The site on this 14-3-3 domain-containing protein posed a problem of mixed chemistry. Its helices displayed greasy side chains among charged and polar ones, so an antibody Fv had to cover the former without stripping water from the latter and leaving them unpaired. All structures and outcomes here were computed, and none came from an experiment.

Target sequence: MKGDYHRYLAEFQHTDDRKKSSNDALEAYKSAQTIASQELPPTHPIRLGLALNFSVFYYEIMSSPDRACHLAKQAFDDAIAELDTLSEESYKDSTLIMQLLRDNLTLWTSDQDENPSGTGEDPQVEDL

Starting Fv: VH: QVQLQQPGTDLVKPGASVKLSCKASGYTFLIDSIHWVKQRPGQGLEWIGNIDYEDGDINQNEKFKNKATLTVDKSSSTAYMHLSSLTSEDSAVYYCAISWLAAKYWGQGTTLTVSS VL: DIVMTQSQKFMSTSVGDRVSVTCKASQNVKKKLAWYQQKPGQSPKALIYSAFFRDSGVPDRFTGSGSGTDFTLTISDVQSEDLTEYFCEQERSLPLTFGGGTKLEIK

Predicted starting complex, target first:
């Protein structure tokens, strides 16, 4: 039963639904998020990876930086609160994704009108 | 990154009060809480308390409950610590620090000297 | 209050060495343990949060480990700028408490 949910989440991440209209993708992400929150601990790499990709979708596709930041922060904070649920088997993947969430939050919350050298180069948003 | 600005020094007389400031700049919406820490020369660090940036909830070290009062003014992004009834034992460096994404980032500290 | 003990107040090392700074909590703090570096006349700088995550910009030679009551900050390939003081802090229980510090010195 839980294996079916993991396979469903992985298959969703690889389907063409992400390439369809943004509304179809949004509904698919929301459905996957609900399942992941019910079935997986906050430190699980599938749950963290979904949160990362969903936050990037909000930021880059939906042009919703506030929603992107809120979702990424919530996923990061939830994982920090339950670090004791990290398994030795998945700990490397989970901690990597947590760092990517933190990196995106740092990037997205820098002063967007602040360009210290005037270079105009934007750092690349990280995803999986 | 949020930056914290504290005045470098303050000189006060025994029995007086002082209000130390800690101004946050940058993207402040990720601040979870603001902490105050005391450091005397040759001594360790002592946590005074914290204040939740969003709702102003305070947790305070019992040792300082009658000494320090913590506030936040969100309109100016400035946290304050009021110290009362100053004695020479209050002479120290006082740091503010923010909790931000599970890490703590420190201001440069204010050196308070209580002397006649 | 949870007492944080850094049993070695001073440690001698050489540039290029590997050194480990220890911190012991009087009670279980899970992974709610931070490490700071403090140079003379400066404020503490975050190195490690949640026992093992490096803060942004902290070199890979700094590694945090441990859980519960026993924690270690390891510095591999020590550099001259690392010869300064290190503090642990527990963040599980109020009041938040700090270790007494460990100063790294040249051998």
């Amino acid at each position: 039963m839980k294996g079916d949910y993991h396979r469903y989440l992985a298959e969703f991440q690889h389907t063409d639904d992400r390439k369809k209209s943004s509304n179809d993708a949004l509904e698919a992400y929301k459905s996957a998020q609900t399942i992941a929150s019910q079935e997986l601990p906050p430190t699980h790499p599938i749950r963290l990876g979904l949160a990362l990709n969903f936050s990037v979708f909000y930021y880059e596709i939906m042009s919703s930086p506030d929603r992107a930041c809120h979702l990424a922060k919530q996923a990061f904070d939830d994982a920090i609160a339950e670090l004791d649920t990290l398994s030795e088997e998945s700990y490397k993947d989970s901690t990597l994704i947590m760092q990517l969430l933190r990196d995106n939050l740092t990037l997205w919350t820098s002063d967007q009108d602040e360009n210290p050298s005037g270079t105009g180069e934007d750092p690349q948003v990280e995803d999986l | 990154q949020v930056q914290l600005q504290q005045p470098g020094t303050d000189l006060v007389k025994p029995g007086a009060s002082v209000k130390l400031s800690c101004k946050a700049s940058g993207y402040t919406f990720l601040i979870d809480s603001i902490h105050w820490v005391k450091q005397r020369p040759g001594q360790g660090l002592e946590w005074i308390g914290n204040i939740d940036y969003e709702d102003g909830d305070i947790n305070q070290n019992e040792k300082f409950k009658n000494k320090a009062t913590l506030t936040v003014d969100k309109s100016s992004s400035t946290a304050y610590m009021h110290l009362s009834s100053l004695t020479s034992e209050d002479s120290a460096v006082y740091y503010c620090a923010i909790s931000w994404l599970a890490a703590k980032y420190w201001g440069q500290g204010t050196t308070l000297t209580v002397s006649s | 209050d949870i007492v944080m003990t850094q049993s070695q107040k001073f440690m001698s090392t050489s540039v290029g060495d590997r050194v480990s700074v220890t911190c012991k909590a009087s009670q279980n703090v899970k992974k709610k343990l931070a490490w700071y570096q403090q140079k003379p006349g400066q404020s503490p700088k975050a190195l490690i949060y949640s026992a093992f995550f490096r803060d942004s910009g902290v070199p890979d030679r700094f590694t945090g480990s441990g859980s519960g009551t026993d924690f270690t900050l390891t510095i591999s390939d020590v550099q001259s700028e690392d010869l300064t003081e290190y503090f642990c802090e527990q963040e599980r229980s109020l009041p938040l408490t700090f270790g007494g510090g460990t100063k790294l010195e040249i051998k």

Binder residues are marked HC (heavy chain) or LC (light chain), and unmarked residues belong to the target. Numbering is sequential along each chain. Each step made swaps in the template, the best design so far.

## Step 1: HC Y27N/LC F53T

HC Y27 lay against T109 and S110, while LC F53 covered I80, L83, T95, M98 and Q99. With both made small and polar, predicted affinity decreased sharply, and the template stayed. The variant could not be placed reliably. Lost ring packing was a plausible cause, though neither swap was tested alone.

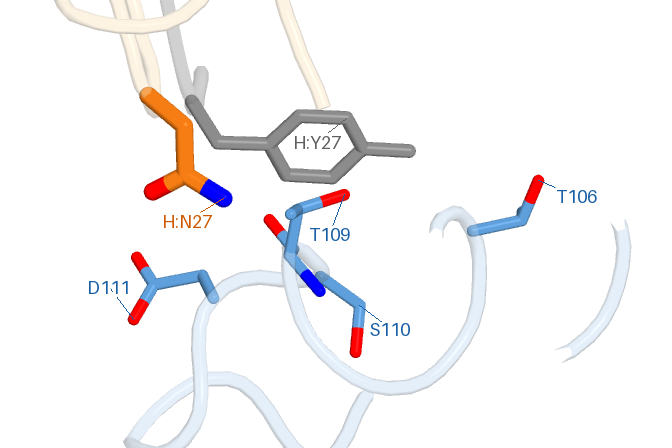
HC Y27N overlaid on the template's pose near T106, T109, S110 and D111, with the old side chain gray, the new one orange and target residues blue. These views use one predicted model apiece and draw its polar contacts as dashes; the description keeps to bonds found in a majority of the models.

## Step 2: HC F29Q/LC F52T

HC F29 touched C69 and T109, and LC F52 touched L83 and T95. Predicted binding was weaker, so the pair was dropped. No dependable pose emerged to show which polar replacement mattered.

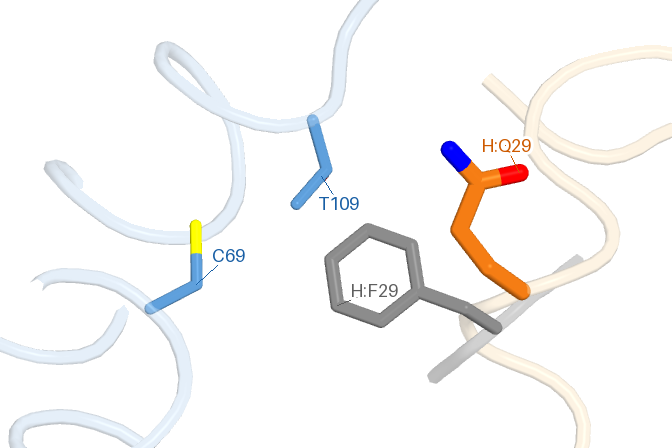
HC F29Q overlaid on the template's pose, beside C69 and T109.

## Step 3: LC F52I

The same CDR-L2 ring, resting on L83 and T95, became isoleucine. Predicted affinity increased greatly, making this the new template.

LC I52 only grazed L83, Y91 and T95, but the Fv shifted. HC T28 formed a backbone hydrogen bond with T109, HC V2 met S110, and HC L30 met D66, while HC F29 left C69. HC D32 lost its salt bridge to K73 but escaped the like charge of D77. A smaller, still nonpolar side chain may have let the whole interface settle better.

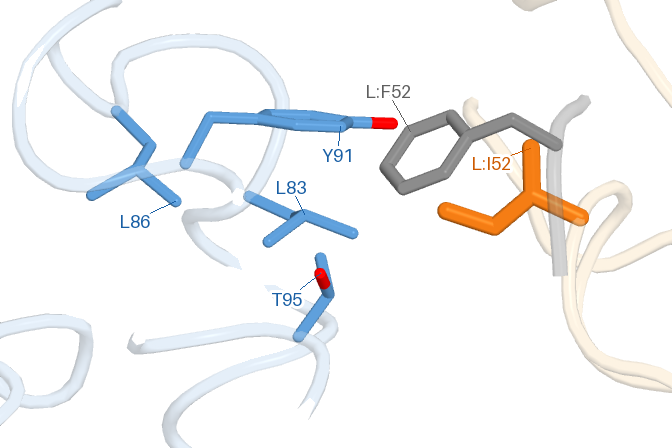
LC F52I among L83, L86, Y91 and T95.

## Step 4: LC F53I

Isoleucine next replaced the neighboring LC F53, which now contacted T95 and M98. The swap was predicted to weaken binding severely and was discarded. There was no trustworthy pose, but the result suggested that greasiness alone could not substitute for this ring.

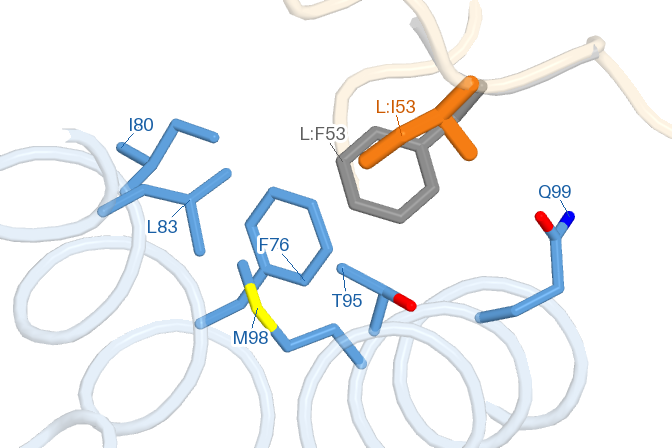
LC F53I overlaid on the template's pose, with F76, I80, L83, T95, M98 and Q99.

## Step 5: LC D55S

Serine replaced LC D55, a salt-bridge partner of R102. Predicted affinity was essentially unchanged, and the template was kept.

LC S55 made no lasting contact. The pose moved, giving up the contacts gained in step 3 but restoring the bridge from HC D32 to K73 and the packing of HC L30 on K73 and T109. These gains and losses may have canceled.

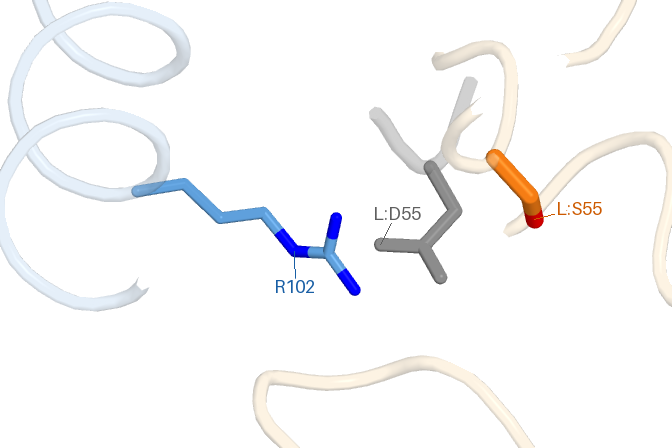
LC D55S beside R102.

## Step 6: LC F53L

LC F53, still against T95 and M98, became leucine. Predicted binding was much weaker, so phenylalanine remained. The pose was again uncertain. Two differently branched side chains had now fared alike, pointing to a need for the ring's flat shape.

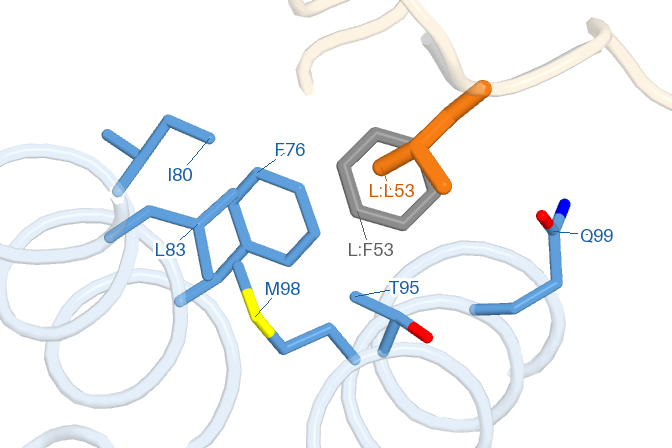
LC F53L overlaid on the template's pose, with F76, I80, L83, T95, M98 and Q99.

## Step 7: HC K104N/LC Y49D

HC K104 leaned on T106, and the framework residue LC Y49 on F76 and R102. Predicted affinity was far lower, and neither swap was kept.

In a shifted pose, HC N104 had no steady partner, while LC D49 formed a salt bridge with R102 but lost F76. Burying a charge costs hydration, so the new bridge may not have repaid the packing lost at both positions.

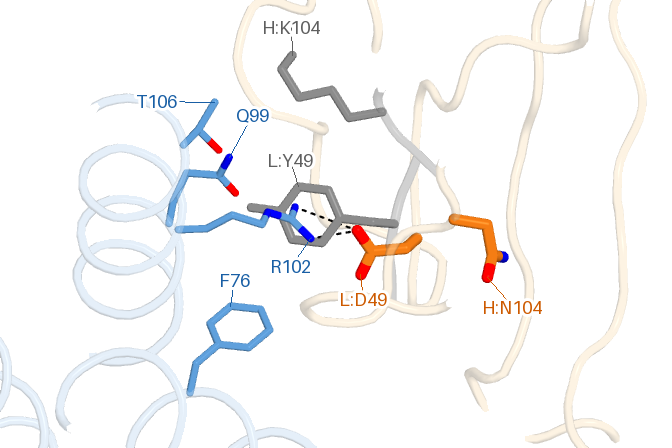
HC K104N/LC Y49D with F76, Q99, R102 and T106.

## Step 8: LC Y49L

Leucine took the place of LC Y49 against F76 and R102. Predicted affinity decreased, leaving the template as it was. The pose shifted, and LC L49 retained only R102. Both nonaromatic replacements had lost F76, suggesting that a ring was needed to span the two residues.

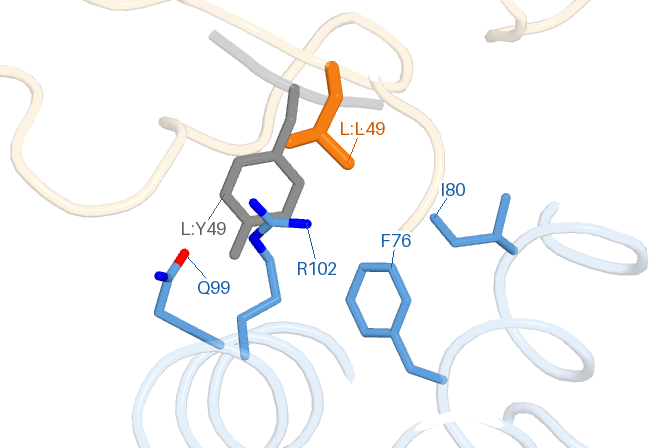
LC Y49L with F76, I80, Q99 and R102.

## Step 9: LC K31F/Y49F

LC K31 touched L83 and formed a salt bridge with D84, while LC Y49 spanned F76 and R102. Together the swaps were predicted to strengthen binding, and both joined LC F52I in the template.

LC F31 lay against L83 and D84, without the salt bridge, and LC S67 lost its hydrogen bond to D84. LC F49 kept both partners. Better nonpolar coverage of L83 or removal of a dispensable hydroxyl could have helped, but their effects were not separated.

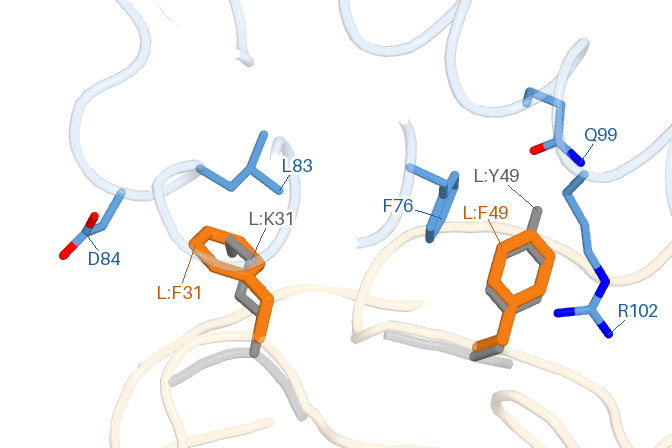
LC K31F/Y49F with F76, L83, D84, Q99 and R102.

## Step 10: HC L101F/LC F53W

Two side chains grew: HC L101, which contacted F76 and R102, and LC F53, now nestled against F76, T95, M98 and Q99. Predicted binding was far weaker, and the pair was set aside. Crowding around F76 was possible, but no reliable pose was available to show it.

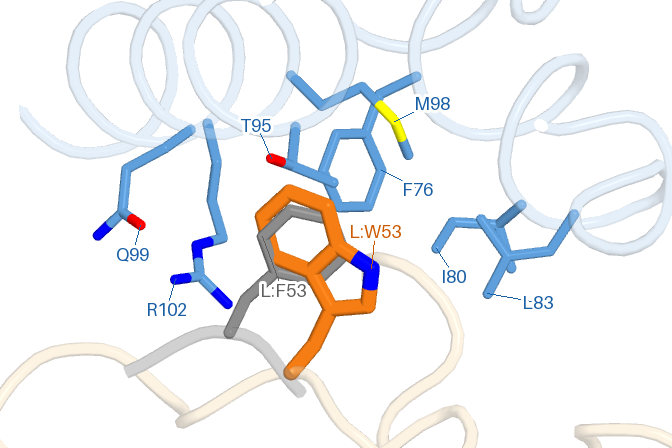
LC F53W with F76, I80, L83, T95, M98, Q99 and R102.

## Step 11: HC Y27M/L101W

HC Y27 rested on T109, and HC L101 on F76 and R102. Predicted affinity decreased steeply, so the template stood.

HC M27 kept T109, whereas HC W101 left F76 and touched K73, R102 and L105. The Fv moved, separating HC L30 from D66 and H70. As in step 10, extra bulk at HC 101 may have fitted poorly, although both tests included a second swap.

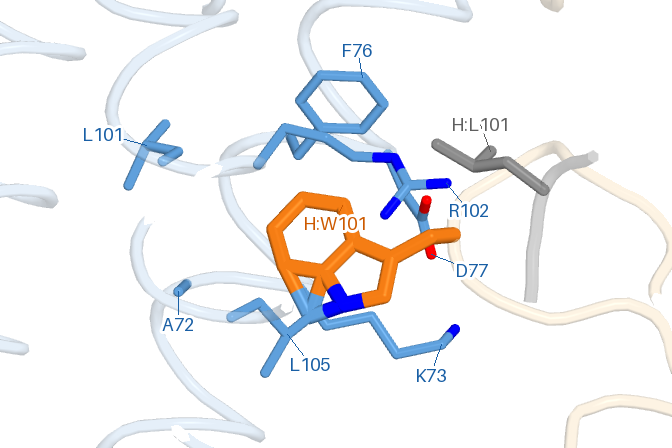
HC L101W with K73, F76, D77, R102 and L105.

## Step 12: LC S50L

The small LC S50, tucked against F76 and I80, became leucine. This was predicted to weaken binding greatly and was not carried forward.

LC L50 reached I80 and L83 but lost F76. The pose shifted, breaking the backbone hydrogen bonds from HC G26 to D111 and from HC T28 to T109. Despite its greasy surroundings, the position probably had too little room for leucine.

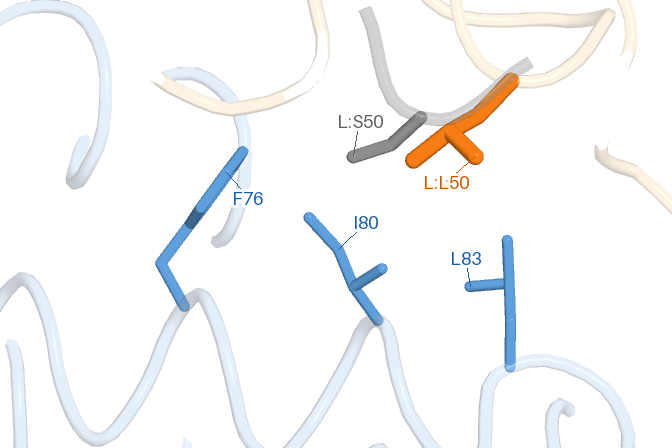
LC S50L beside F76, I80 and L83.

## Step 13: LC S50H/F53V

Both old residues touched F76, with LC S50 also meeting I80, and LC F53 meeting T95, M98 and Q99. The variant's predicted affinity was much lower, and it was rejected.

LC H50 kept only I80, and LC V53 only T95 and Q99. The same HC backbone bonds broke. Added bulk at one position and a missing ring at the other could each have spoiled the fit around F76.

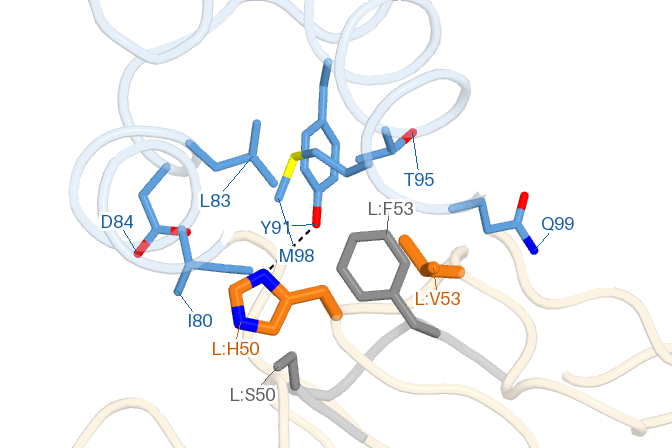
LC S50H/F53V with I80, L83, T95, M98 and Q99.

## Step 14: LC F53Y

This swap added a hydroxyl to the ring touching F76, T95, M98 and Q99. Predicted binding was far weaker, and the template was retained.

LC Y53 held only T95, and the displaced Fv lost its backbone bonds to T109 and D111. The pocket likely lacked either space or a hydrogen-bond partner for the hydroxyl.

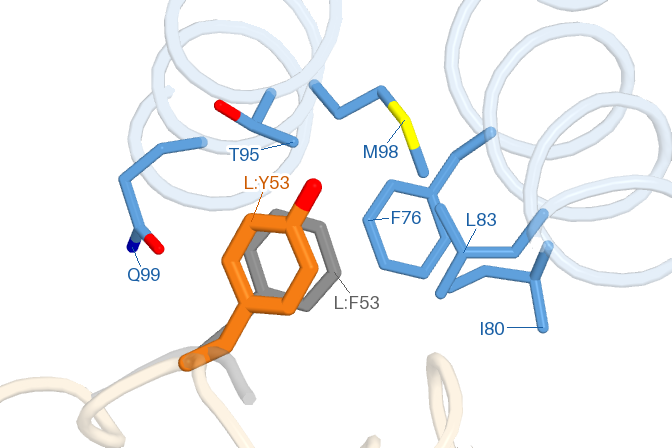
LC F53Y with F76, I80, L83, T95, M98 and Q99.

## Step 15: LC K32N/S56D

LC K32 lay on I80, while LC S56 only brushed D103 and T106. Predicted affinity stayed about level, and the swaps were not adopted. LC N32 skimmed I80, LC D56 skimmed T106, and HC T28 gained packing against T109. The altered contacts probably contributed little on balance.

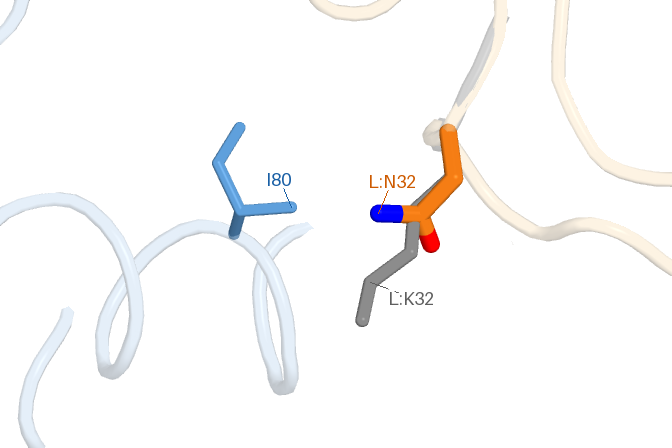
LC K32N beside I80.

## The final design and what the target favored

The best design was the step 9 template, LC K31F/Y49F/F52I, with far higher predicted affinity than the start.

Final Fv: VH: QVQLQQPGTDLVKPGASVKLSCKASGYTFLIDSIHWVKQRPGQGLEWIGNIDYEDGDINQNEKFKNKATLTVDKSSSTAYMHLSSLTSEDSAVYYCAISWLAAKYWGQGTTLTVSS VL: DIVMTQSQKFMSTSVGDRVSVTCKASQNVKFKLAWYQQKPGQSPKALIFSAIFRDSGVPDRFTGSGSGTDFTLTISDVQSEDLTEYFCEQERSLPLTFGGGTKLEIK

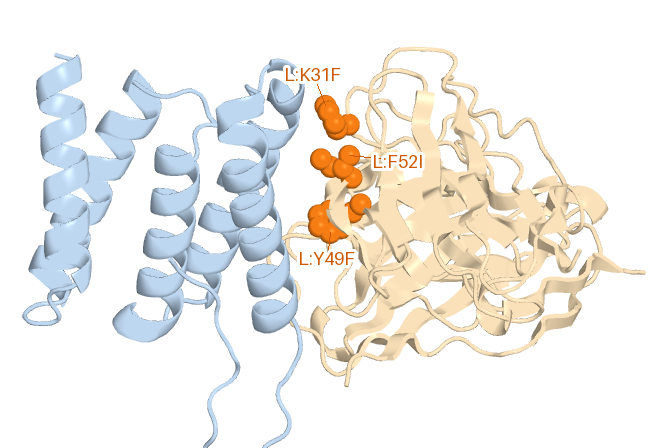
The whole final complex, with the target pale blue, the binder pale orange and the LC K31F/Y49F/F52I side chains as orange spheres.

The predictions favored a closely fitted, largely nonpolar core around F76 and R102. HC W100, HC L101 and a ring at LC 49 each touched both, and HC W100, which was never varied, also hydrogen-bonded to D77. Beside them, the preferred residues were a small serine at LC 50, isoleucine over phenylalanine at LC 52 and, most clearly, phenylalanine at LC 53. At the edges, LC F31 covered L83, and the CDR-H1 backbone paired with T109 and D111.

Salt bridges appeared negotiable: those of LC K31 and LC D55 were each lost in a variant without a net predicted penalty. The predictions argued against replacing LC F53, removing the ring at LC 49, enlarging LC S50 and, less certainly, enlarging HC L101. They favored side chains of matching shape over ones that were simply bigger or greasier.